# Side-chain swaps in an antibody against Clostridium RecU

A glutamate on a helix of RecU, the Holliday junction resolvase from Clostridium, lay at the heart of the site studied here. Lysines, an arginine and several asparagines lay around it, forming a polar surface for an antibody Fv to cover. The structures and all effects on binding described here came from a structure prediction model, with no laboratory measurement behind them.

Target sequence: MQNQGKKFEQDFYNSFLSSHKKVFIYRLRDSSSAWNIGEKGRFTISNMCDFIAFYKKLLLLELKSFRGKSCPFTNIKKHQVVEMYNSQKNCDDVKAFFIFNFRDLKETYAVNINYIYNIYTERTRKSVSLNFCKENGTLIGQEIKRTRYSYNLKKFLEDIA

Starting Fv: VH: QVKLVESGGGVVQPGRSLRLSCEASGFSVSSHAMHWVRQAPGKGLEWVAVIPRNGGNKYYADSVKGRFTISRDNSKNTVFMQMDSLRAEDTAVYYCHRRYGDDDYGSDYWGQGTLVTVSS VL: DIQMTQSPSTLSASVGDRVTITCRASQFIDDELAWYQQKPGKAPKLLIYKASTLESGVPSRFSGSGSETHFTLTISSLQPDDVATYYCQETYDLPYTFGQGTKVEIK

This is the structural model for those sequences.
Amino acid sequence: MQNQGKKFEQDFYNSFLSSHKKVFIYRLRDSSSAWNIGEKGRFTISNMCDFIAFYKKLLLLELKSFRGKSCPFTNIKKHQVVEMYNSQKNCDDVKAFFIFNFRDLKETYAVNINYIYNIYTERTRKSVSLNFCKENGTLIGQEIKRTRYSYNLKKFLEDIA
Amino acid sequence: QVKLVESGGGVVQPGRSLRLSCEASGFSVSSHAMHWVRQAPGKGLEWVAVIPRNGGNKYYADSVKGRFTISRDNSKNTVFMQMDSLRAEDTAVYYCHRRYGDDDYGSDYWGQGTLVTVSS
Amino acid sequence: DIQMTQSPSTLSASVGDRVTITCRASQFIDDELAWYQQKPGKAPKLLIYKASTLESGVPSRFSGSGSETHFTLTISSLQPDDVATYYCQETYDLPYTFGQGTKVEIK
Repeated sequence: MQNQGKKFEQDFYNSFLSSHKKVFIYRLRDSSSAWNIGEKGRFTISNMCDFIAFYKKLLLLELKSFRGKSCPFTNIKKHQVVEMYNSQKNCDDVKAFFIFNFRDLKETYAVNINYIYNIYTERTRKSVSLNFCKENGTLIGQEIKRTRYSYNLKKFLEDIA
Repeated sequence: QVKLVESGGGVVQPGRSLRLSCEASGFSVSSHAMHWVRQAPGKGLEWVAVIPRNGGNKYYADSVKGRFTISRDNSKNTVFMQMDSLRAEDTAVYYCHRRYGDDDYGSDYWGQGTLVTVSS
Repeated sequence: DIQMTQSPSTLSASVGDRVTITCRASQFIDDELAWYQQKPGKAPKLLIYKASTLESGVPSRFSGSGSETHFTLTISSLQPDDVATYYCQETYDLPYTFGQGTKVEIK
């Protein structure tokens, strides 16, 4: 009974690890436990993104898995958008991406934070759409292997170079 | 001032190839998705192809998939369309189009078009 | 693929008339619809995007409305300069499909 988003994250992680000999990827763990110091111990620390990774540049990766043809902005945390954007803006060797997994369509796209930031802050849309991902992002191929997905990251890694 | 200028159209026999060019000025072709749209004589508009702003996966209309290849050369600020195995039904004016984007509303630009005629 | 159906195919009206062109999508496209004007020998010109937003420099007599599958372009008072062919285009999912066009004439 595993969360479909967690399955996507694990499959992506495994695929990234096997994609090239010179890669690094690390899952940033959210604290799911409140610190027990009165009411102050009830806060949860929220990370900038799901993964930090390396291939020629430092990669900040936020993964979203959902059904339908759009990811609503209500499912995207403002602090993640802003922090990832500023990290990329402030360092040429940092690249930040949202990875959108359209589960029922079996399509996955990497979209640079700059384009997400623009539509998020302009508030001209309510969501990140499939066509936006196609025009502004990199398709990440996928295939089912028994009961799990394998993601083809070759094109994504090439675009980083 | 944004400007798009197509070239490379002409009259060719079926089965032959042509390469269309779209030279951009006033912006970098690497900063926007770039489209080709065609219009057969006396007919409506048909979307043909797009190259994403990051140069990633290209998309094609089914009618041209496998025969046409969109590409670009950033150093020449030019988008290309290689058209192979041309057919009579490919006869059209071909437009280069920078479509308004979700982060660039009010910025929609077309070239003047270049005519491709495929006849024996 | 999404099919876009425009009506009417040809429309003839007098100067000053209110003109309405409709566009129907074969499936849900939210508000991802554009309207283009094309005069003979010219490239298309964007009038309306996101179903209802007027492009800069387009006369205010043009307006767009609708959502989901049914959309309307309205010219509140037809002018001689409005003689053209009008196309809707969905921008919801590739390939971005155009309607077949509506030719507007002055009688």

Antibody residues carry the prefix HC (heavy chain) or LC (light chain), and residues without a prefix belong to the target. Numbering runs sequentially along each chain and follows no antibody scheme.

The glutamate, E135, formed a salt bridge with HC R99 and a hydrogen bond with LC Y96, while HC A33 and HC P52 rested against it. CDR-H2 extended toward Y115 and the stretch from N136 to L139. CDR-H3 reached T124, R125 and F132, and CDR-L3 met K69, N131 and K134. Each mutant was built on the current lead, initially the starting Fv, and compared with it.

## HC R53T

The model judged HC R53T far less likely to bind. The CDR-H2 arginine had lain against Y115 and N136, hydrogen-bonded to N136 and made a backbone-to-backbone hydrogen bond with E135. With threonine, no reliable pose emerged. A short, branched side chain probably could not replace arginine's reach and polar tip.

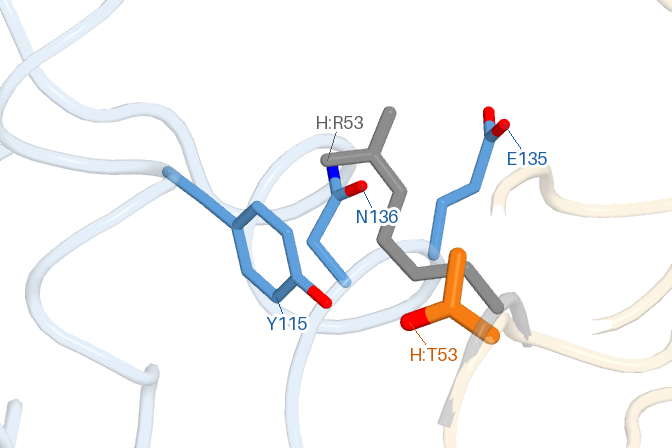
HC R53T on the earlier design's pose near Y115, E135 and N136, with the old side chain gray, the new one orange and target residues blue. Only one of the repeated predictions is pictured each time, with dashes for its possible hydrogen bonds; a bond that most other predictions lack is treated as absent in the text.

## LC Y96A

LC Y96A also made binding much less likely, by the model. This CDR-L3 tyrosine had pressed against N131 and E135 and hydrogen-bonded to the glutamate. The alanine mutant could not be placed with confidence, suggesting that the center of the site needed the ring, the hydroxyl or both.

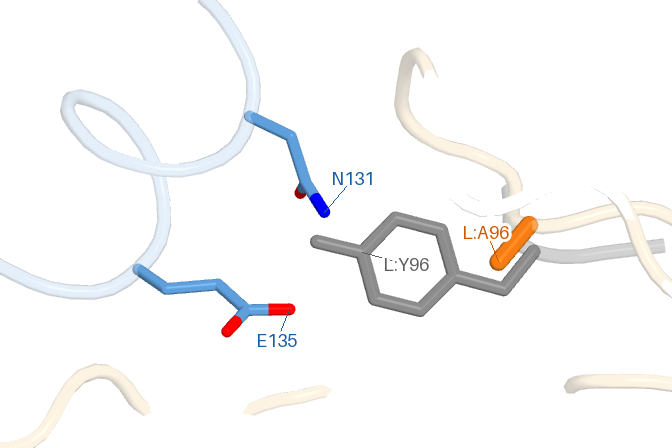
LC Y96A, shown with N131 and E135.

## HC Y105S

With HC Y105S, the predicted chance of binding was essentially unchanged, and the starting Fv remained the current lead. The CDR-H3 tyrosine had leaned on T124, whereas serine made no lasting contact. The hydrogen bond from HC N54 to T138 disappeared too. Unlike LC Y96, this aromatic residue appeared dispensable.

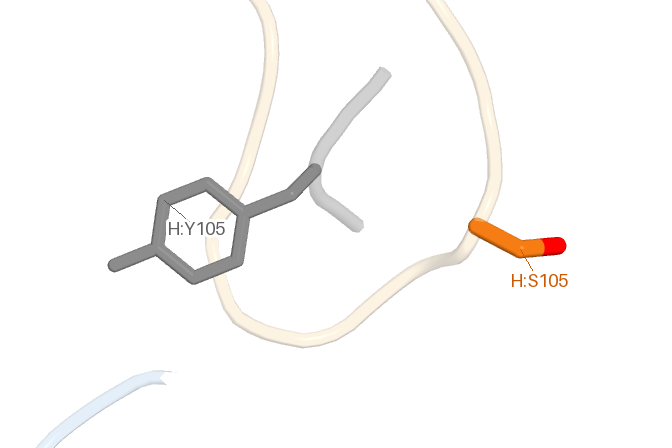
HC Y105S, with the old binder laid onto the new pose and no target residue near enough to draw.

## HC R53L/LC Y92N

The double mutant HC R53L/LC Y92N was far less likely to bind, according to the model. It gave no dependable pose, having replaced both the arginine beside Y115 and N136 and a CDR-L3 tyrosine that rested on K69. Leucine has no side-chain hydrogen bond to offer N136, which made it a plausible culprit, although the effects of the swaps could not be separated.

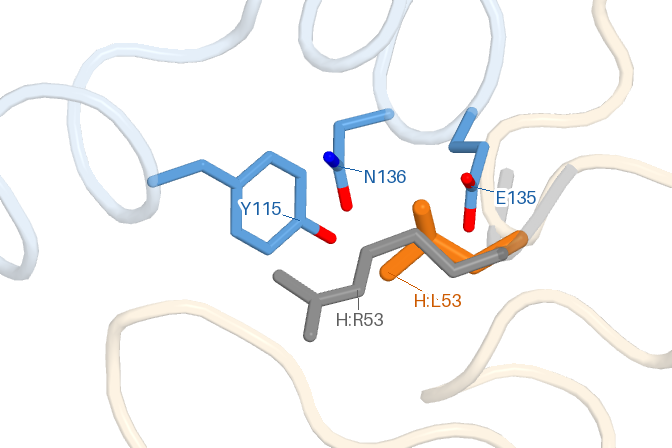
HC R53L on the earlier design's pose, with Y115, E135 and N136.

## LC Y92D/D93E

For LC Y92D/D93E, the modelled likelihood of binding fell sharply. LC D92 traded the tyrosine's packing on K69 for a salt bridge. LC E93 also paired with K69 but lacked the original aspartate's bridge to K134. Adjacent carboxylates may have repelled each other or competed for the same lysine; a new salt bridge was evidently no guarantee of improvement.

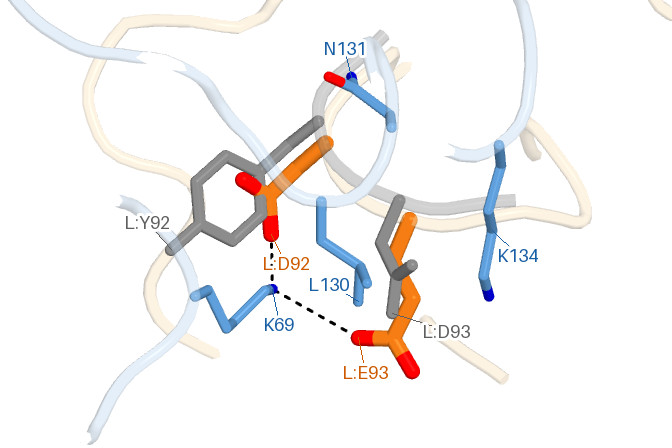
LC Y92D/D93E, shown with K69, L130, N131 and K134.

## HC D103H/LC D93W

HC D103H/LC D93W left the antibody much less likely to bind in the model, which found no convincing pose. HC D103 in CDR-H3 had touched N118, and LC D93 had paired with K69 and K134. Tryptophan put a bulky, neutral ring where a small acid had complemented the lysines, but the histidine may have contributed as well.

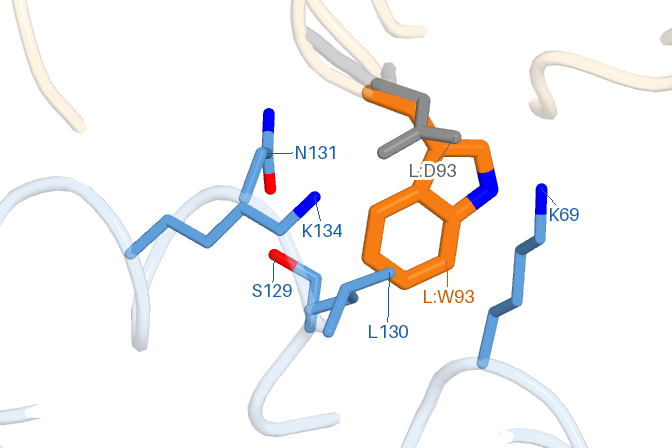
LC D93W on the earlier design's pose, with K69, S129, L130, N131 and K134.

## LC Y92R

The model rated LC Y92R more likely to bind, and it became the current lead. Where tyrosine had packed against K69, arginine only grazed K69 and N131, so its own contacts did not explain the gain. Elsewhere, LC D31 in CDR-L1 acquired a salt bridge with R125. The benefit may therefore have been indirect, through a small adjustment of the light-chain loops.

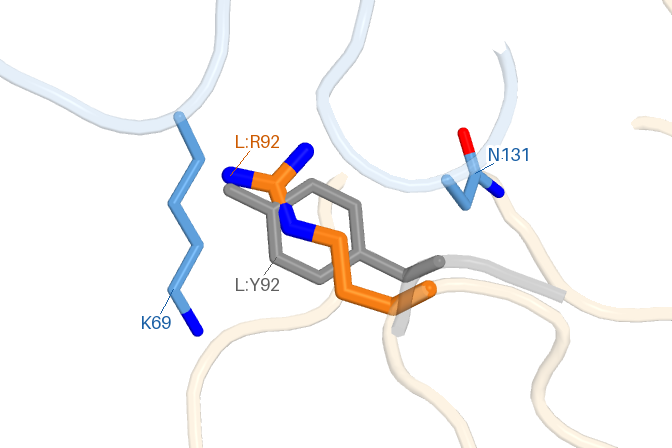
LC Y92R, shown with K69 and N131.

## HC N54P/K58Q

Binding became more likely, by the model, with HC N54P/K58Q, and both swaps were carried forward. In CDR-H2, the asparagine had hydrogen-bonded to T138 and the backbone of G137; proline instead nestled against N136 and G137. Neither residue at HC position 58 held a steady contact, but HC N57 gained a hydrogen bond to K155. Proline restricts the backbone and may have favored a loop shape that suited the target, though it was not tested alone.

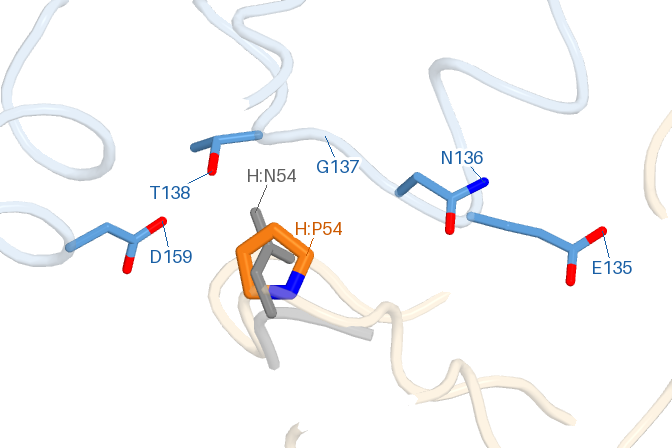
HC N54P, shown with E135, N136, G137, T138 and D159.

## HC R53H/Y105G

HC R53H/Y105G was predicted to be far less likely to bind than the current lead. Histidine kept the backbone bond to E135 and both touched and hydrogen-bonded to Y115, but lost arginine's contacts with N136. Glycine gave up the tyrosine's packing on T124 and a hydrogen bond it had by then formed with R125. HC N57 also released K155, and HC D102 left F132. Since serine had been tolerated at HC position 105, suspicion fell on the histidine, although glycine could have loosened CDR-H3.

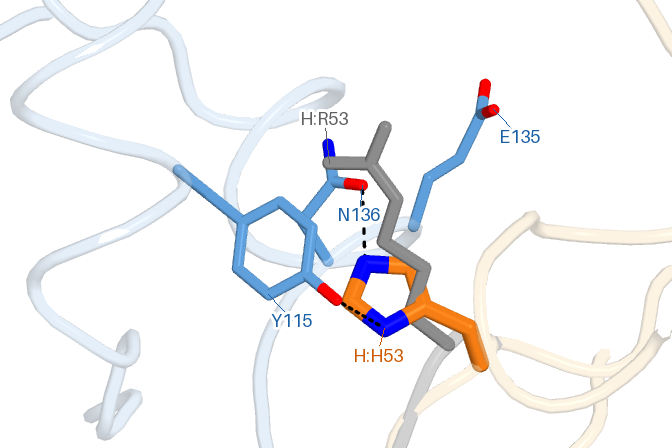
HC R53H, shown with Y115, E135 and N136.

## HC Y105V/LC D93N

The model's prospects for binding dropped steeply with HC Y105V/LC D93N, and no trustworthy pose remained. The tyrosine had contacted T124 and R125, while the aspartate had paired with K69. Asparagine is about the size of aspartate but uncharged, so a lost salt bridge was a reasonable explanation. A contribution from valine could not be excluded.

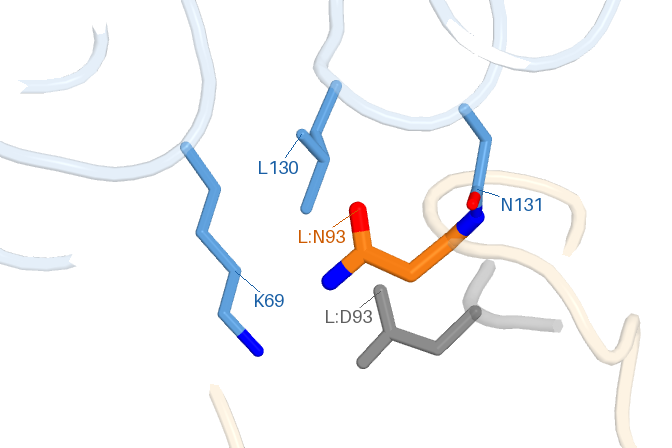
LC D93N, shown with K69, L130 and N131.

## LC L94Y

On its own, LC L94Y made the Fv much less likely to bind, by the model. The CDR-L3 leucine had lain against K134, whose long methylene chain offers a nonpolar surface. The tyrosine mutant had no well-defined pose, perhaps because its larger, rigid ring did not fit beside the helix.

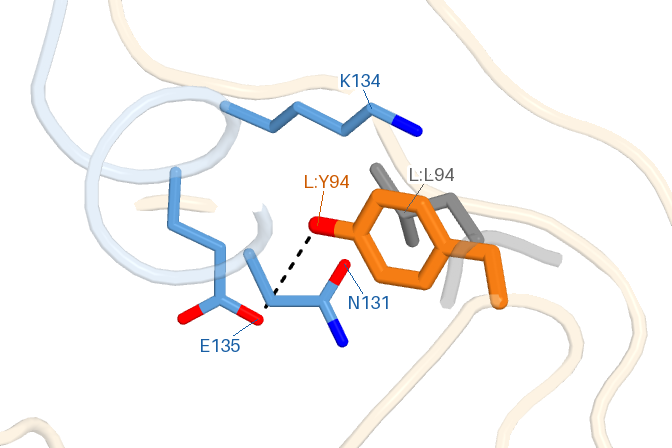
LC L94Y, shown with N131, K134 and E135.

## HC A33P/G56S

HC A33P/G56S raised the modelled likelihood of binding and took over as the current lead. Proline in CDR-H1 packed against E135, as alanine had. Serine in CDR-H2 kept glycine's backbone hydrogen bond to K155, while adding packing on that lysine and a hydrogen bond to D159. HC N57 switched its hydrogen bond from K155 to the backbone of L139. The serine's new contacts offered the more visible explanation, but proline may also have helped by stiffening its loop.

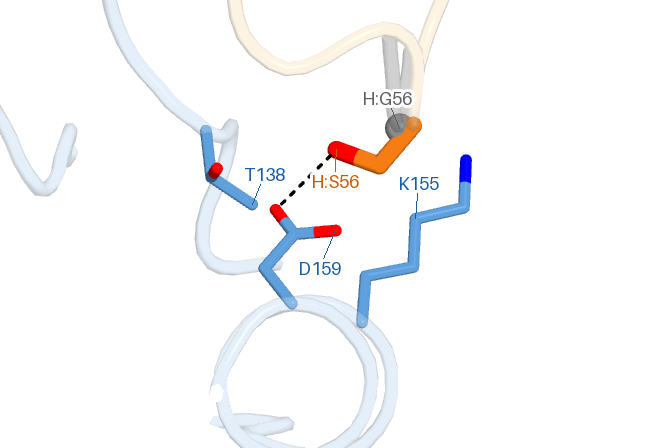
HC G56S, shown with T138, K155 and D159.

## HC S56N/LC K50L

By the model, HC S56N/LC K50L was about as likely to bind as the current lead, and it was not adopted. Asparagine retained the backbone bond to K155 but turned from D159 to pack against and hydrogen-bond with T138. In CDR-L2, leucine still touched R125 but lost the lysine's hydrogen bond to the T124 backbone. HC D103 gained contact with N118 and HC Y105 with E122, while hydrogen bonds from HC N57 to L139 and HC D102 to T124 vanished. Gains and losses seemed to balance.

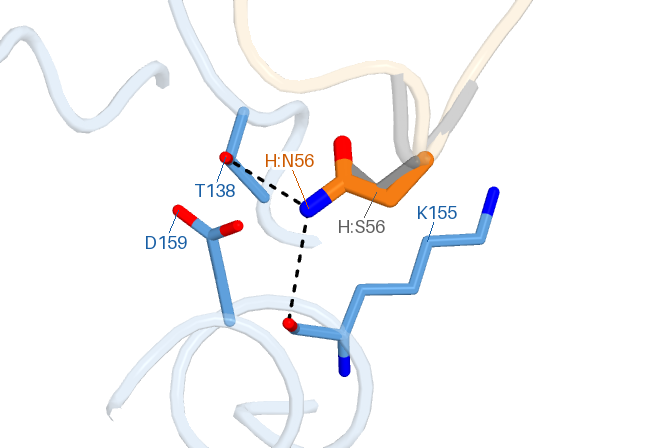
HC S56N, shown with T138, K155 and D159.

## HC P54N/S56G

Restoring two starting residues with HC P54N/S56G made predicted binding far less likely. Asparagine hydrogen-bonded to Y115 and the N136 backbone in place of proline's packing on N136 and G137. Glycine lost the serine's hold on K155 and D159 and merely brushed G137 and T138. HC P52 also parted from K134, HC D103 from F132, and HC N57 lost its bond to the L139 backbone. The result supported HC P54 and HC S56 as a pair, without dividing the credit.

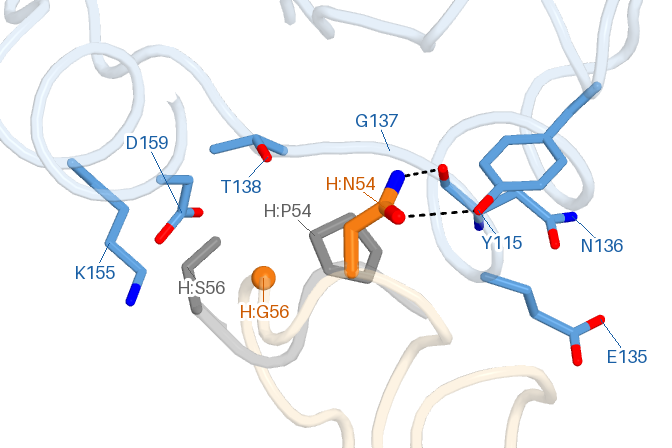
HC P54N/S56G, shown with Y115, E135, N136, G137, T138, K155 and D159.

## HC Y105F

HC Y105F left the chance of binding about level in the model, so tyrosine stayed. Phenylalanine rested on T124 just as tyrosine had. In keeping with the serine mutant, the phenolic hydroxyl seemed to add little.

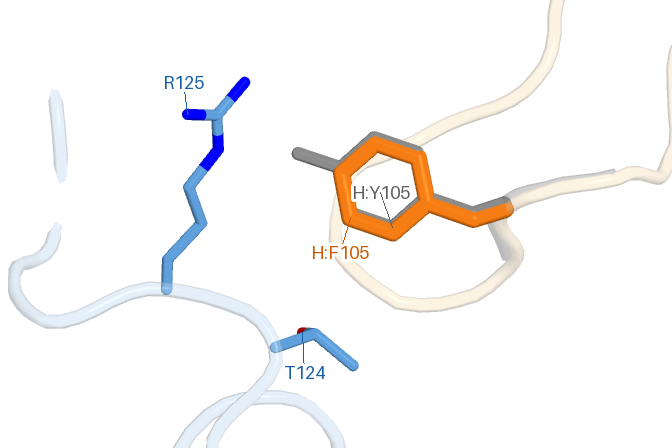
HC Y105F, shown with T124 and R125.

## HC P54G/LC D93E

The model found HC P54G/LC D93E less likely to bind. Glycine made only glancing contact with G137 and D159, where proline had fitted against N136 and G137. Glutamate preserved the salt bridge with K69 and added some packing there. A more flexible CDR-H2 could account for the decline, but the longer acid had also appeared in an earlier unfavorable mutant and could not be cleared.

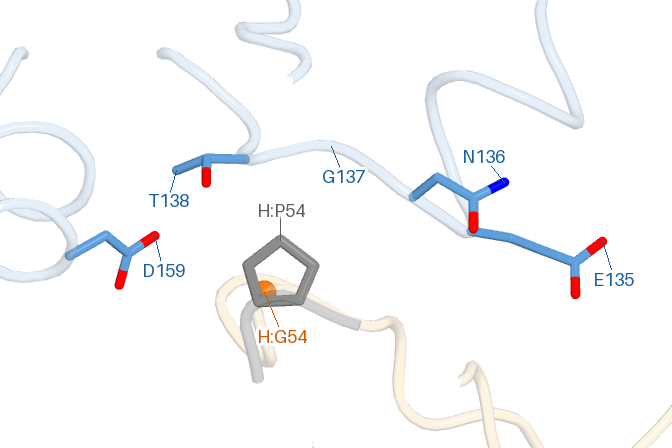
HC P54G, shown with E135, N136, G137, T138 and D159.

## The resulting Fv and the needs of the site

The best design carried HC A33P/N54P/G56S/K58Q and LC Y92R. By the model, it was far more likely to bind than the starting Fv, and its interface was predicted with confidence.

Final Fv: VH: QVKLVESGGGVVQPGRSLRLSCEASGFSVSSHPMHWVRQAPGKGLEWVAVIPRPGSNQYYADSVKGRFTISRDNSKNTVFMQMDSLRAEDTAVYYCHRRYGDDDYGSDYWGQGTLVTVSS VL: DIQMTQSPSTLSASVGDRVTITCRASQFIDDELAWYQQKPGKAPKLLIYKASTLESGVPSRFSGSGSETHFTLTISSLQPDDVATYYCQETRDLPYTFGQGTKVEIK

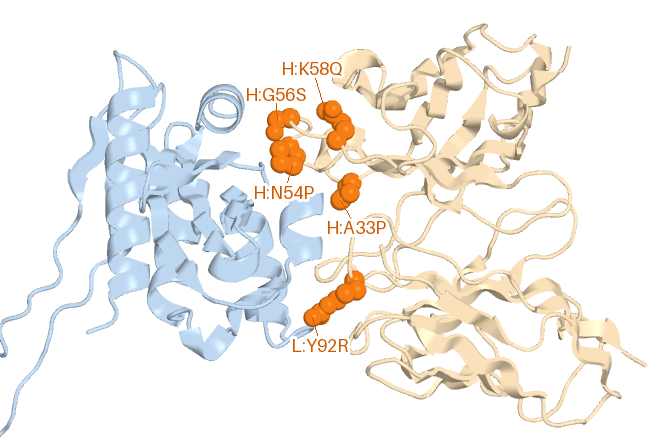
The whole final complex, with the target pale blue, the binder pale orange and side chains that differ from the start as orange spheres.

The predictions favored a binder that enclosed E135, with HC R99 supplying the opposite charge and HC H35 and LC Y96 supplying hydrogen bonds. Single swaps gave the clearest support to tyrosine at LC 96, long, polar arginine at HC 53 beside Y115 and N136, and leucine at LC 94 against K134. Arginine was also preferred to tyrosine at LC 92, despite making little direct contact.

Paired swaps pointed to proline at HC 54 and a small polar residue at HC 56, near K155 and D159, with proline accepted at HC 33. Acids faced the basic flanks: LC D93 met K69, while HC D102, LC D31 and LC E32 met R125, although the latter three were never varied. HC 105 was more permissive, accepting serine or phenylalanine.

The changes to avoid, by these predictions, were shortening HC R53, stripping the ring from LC Y96 and putting bulky tyrosine at LC 94. With less certainty, the model also disfavored replacing LC D93, placing another acid beside it, or introducing glycine at HC 54 or HC 56.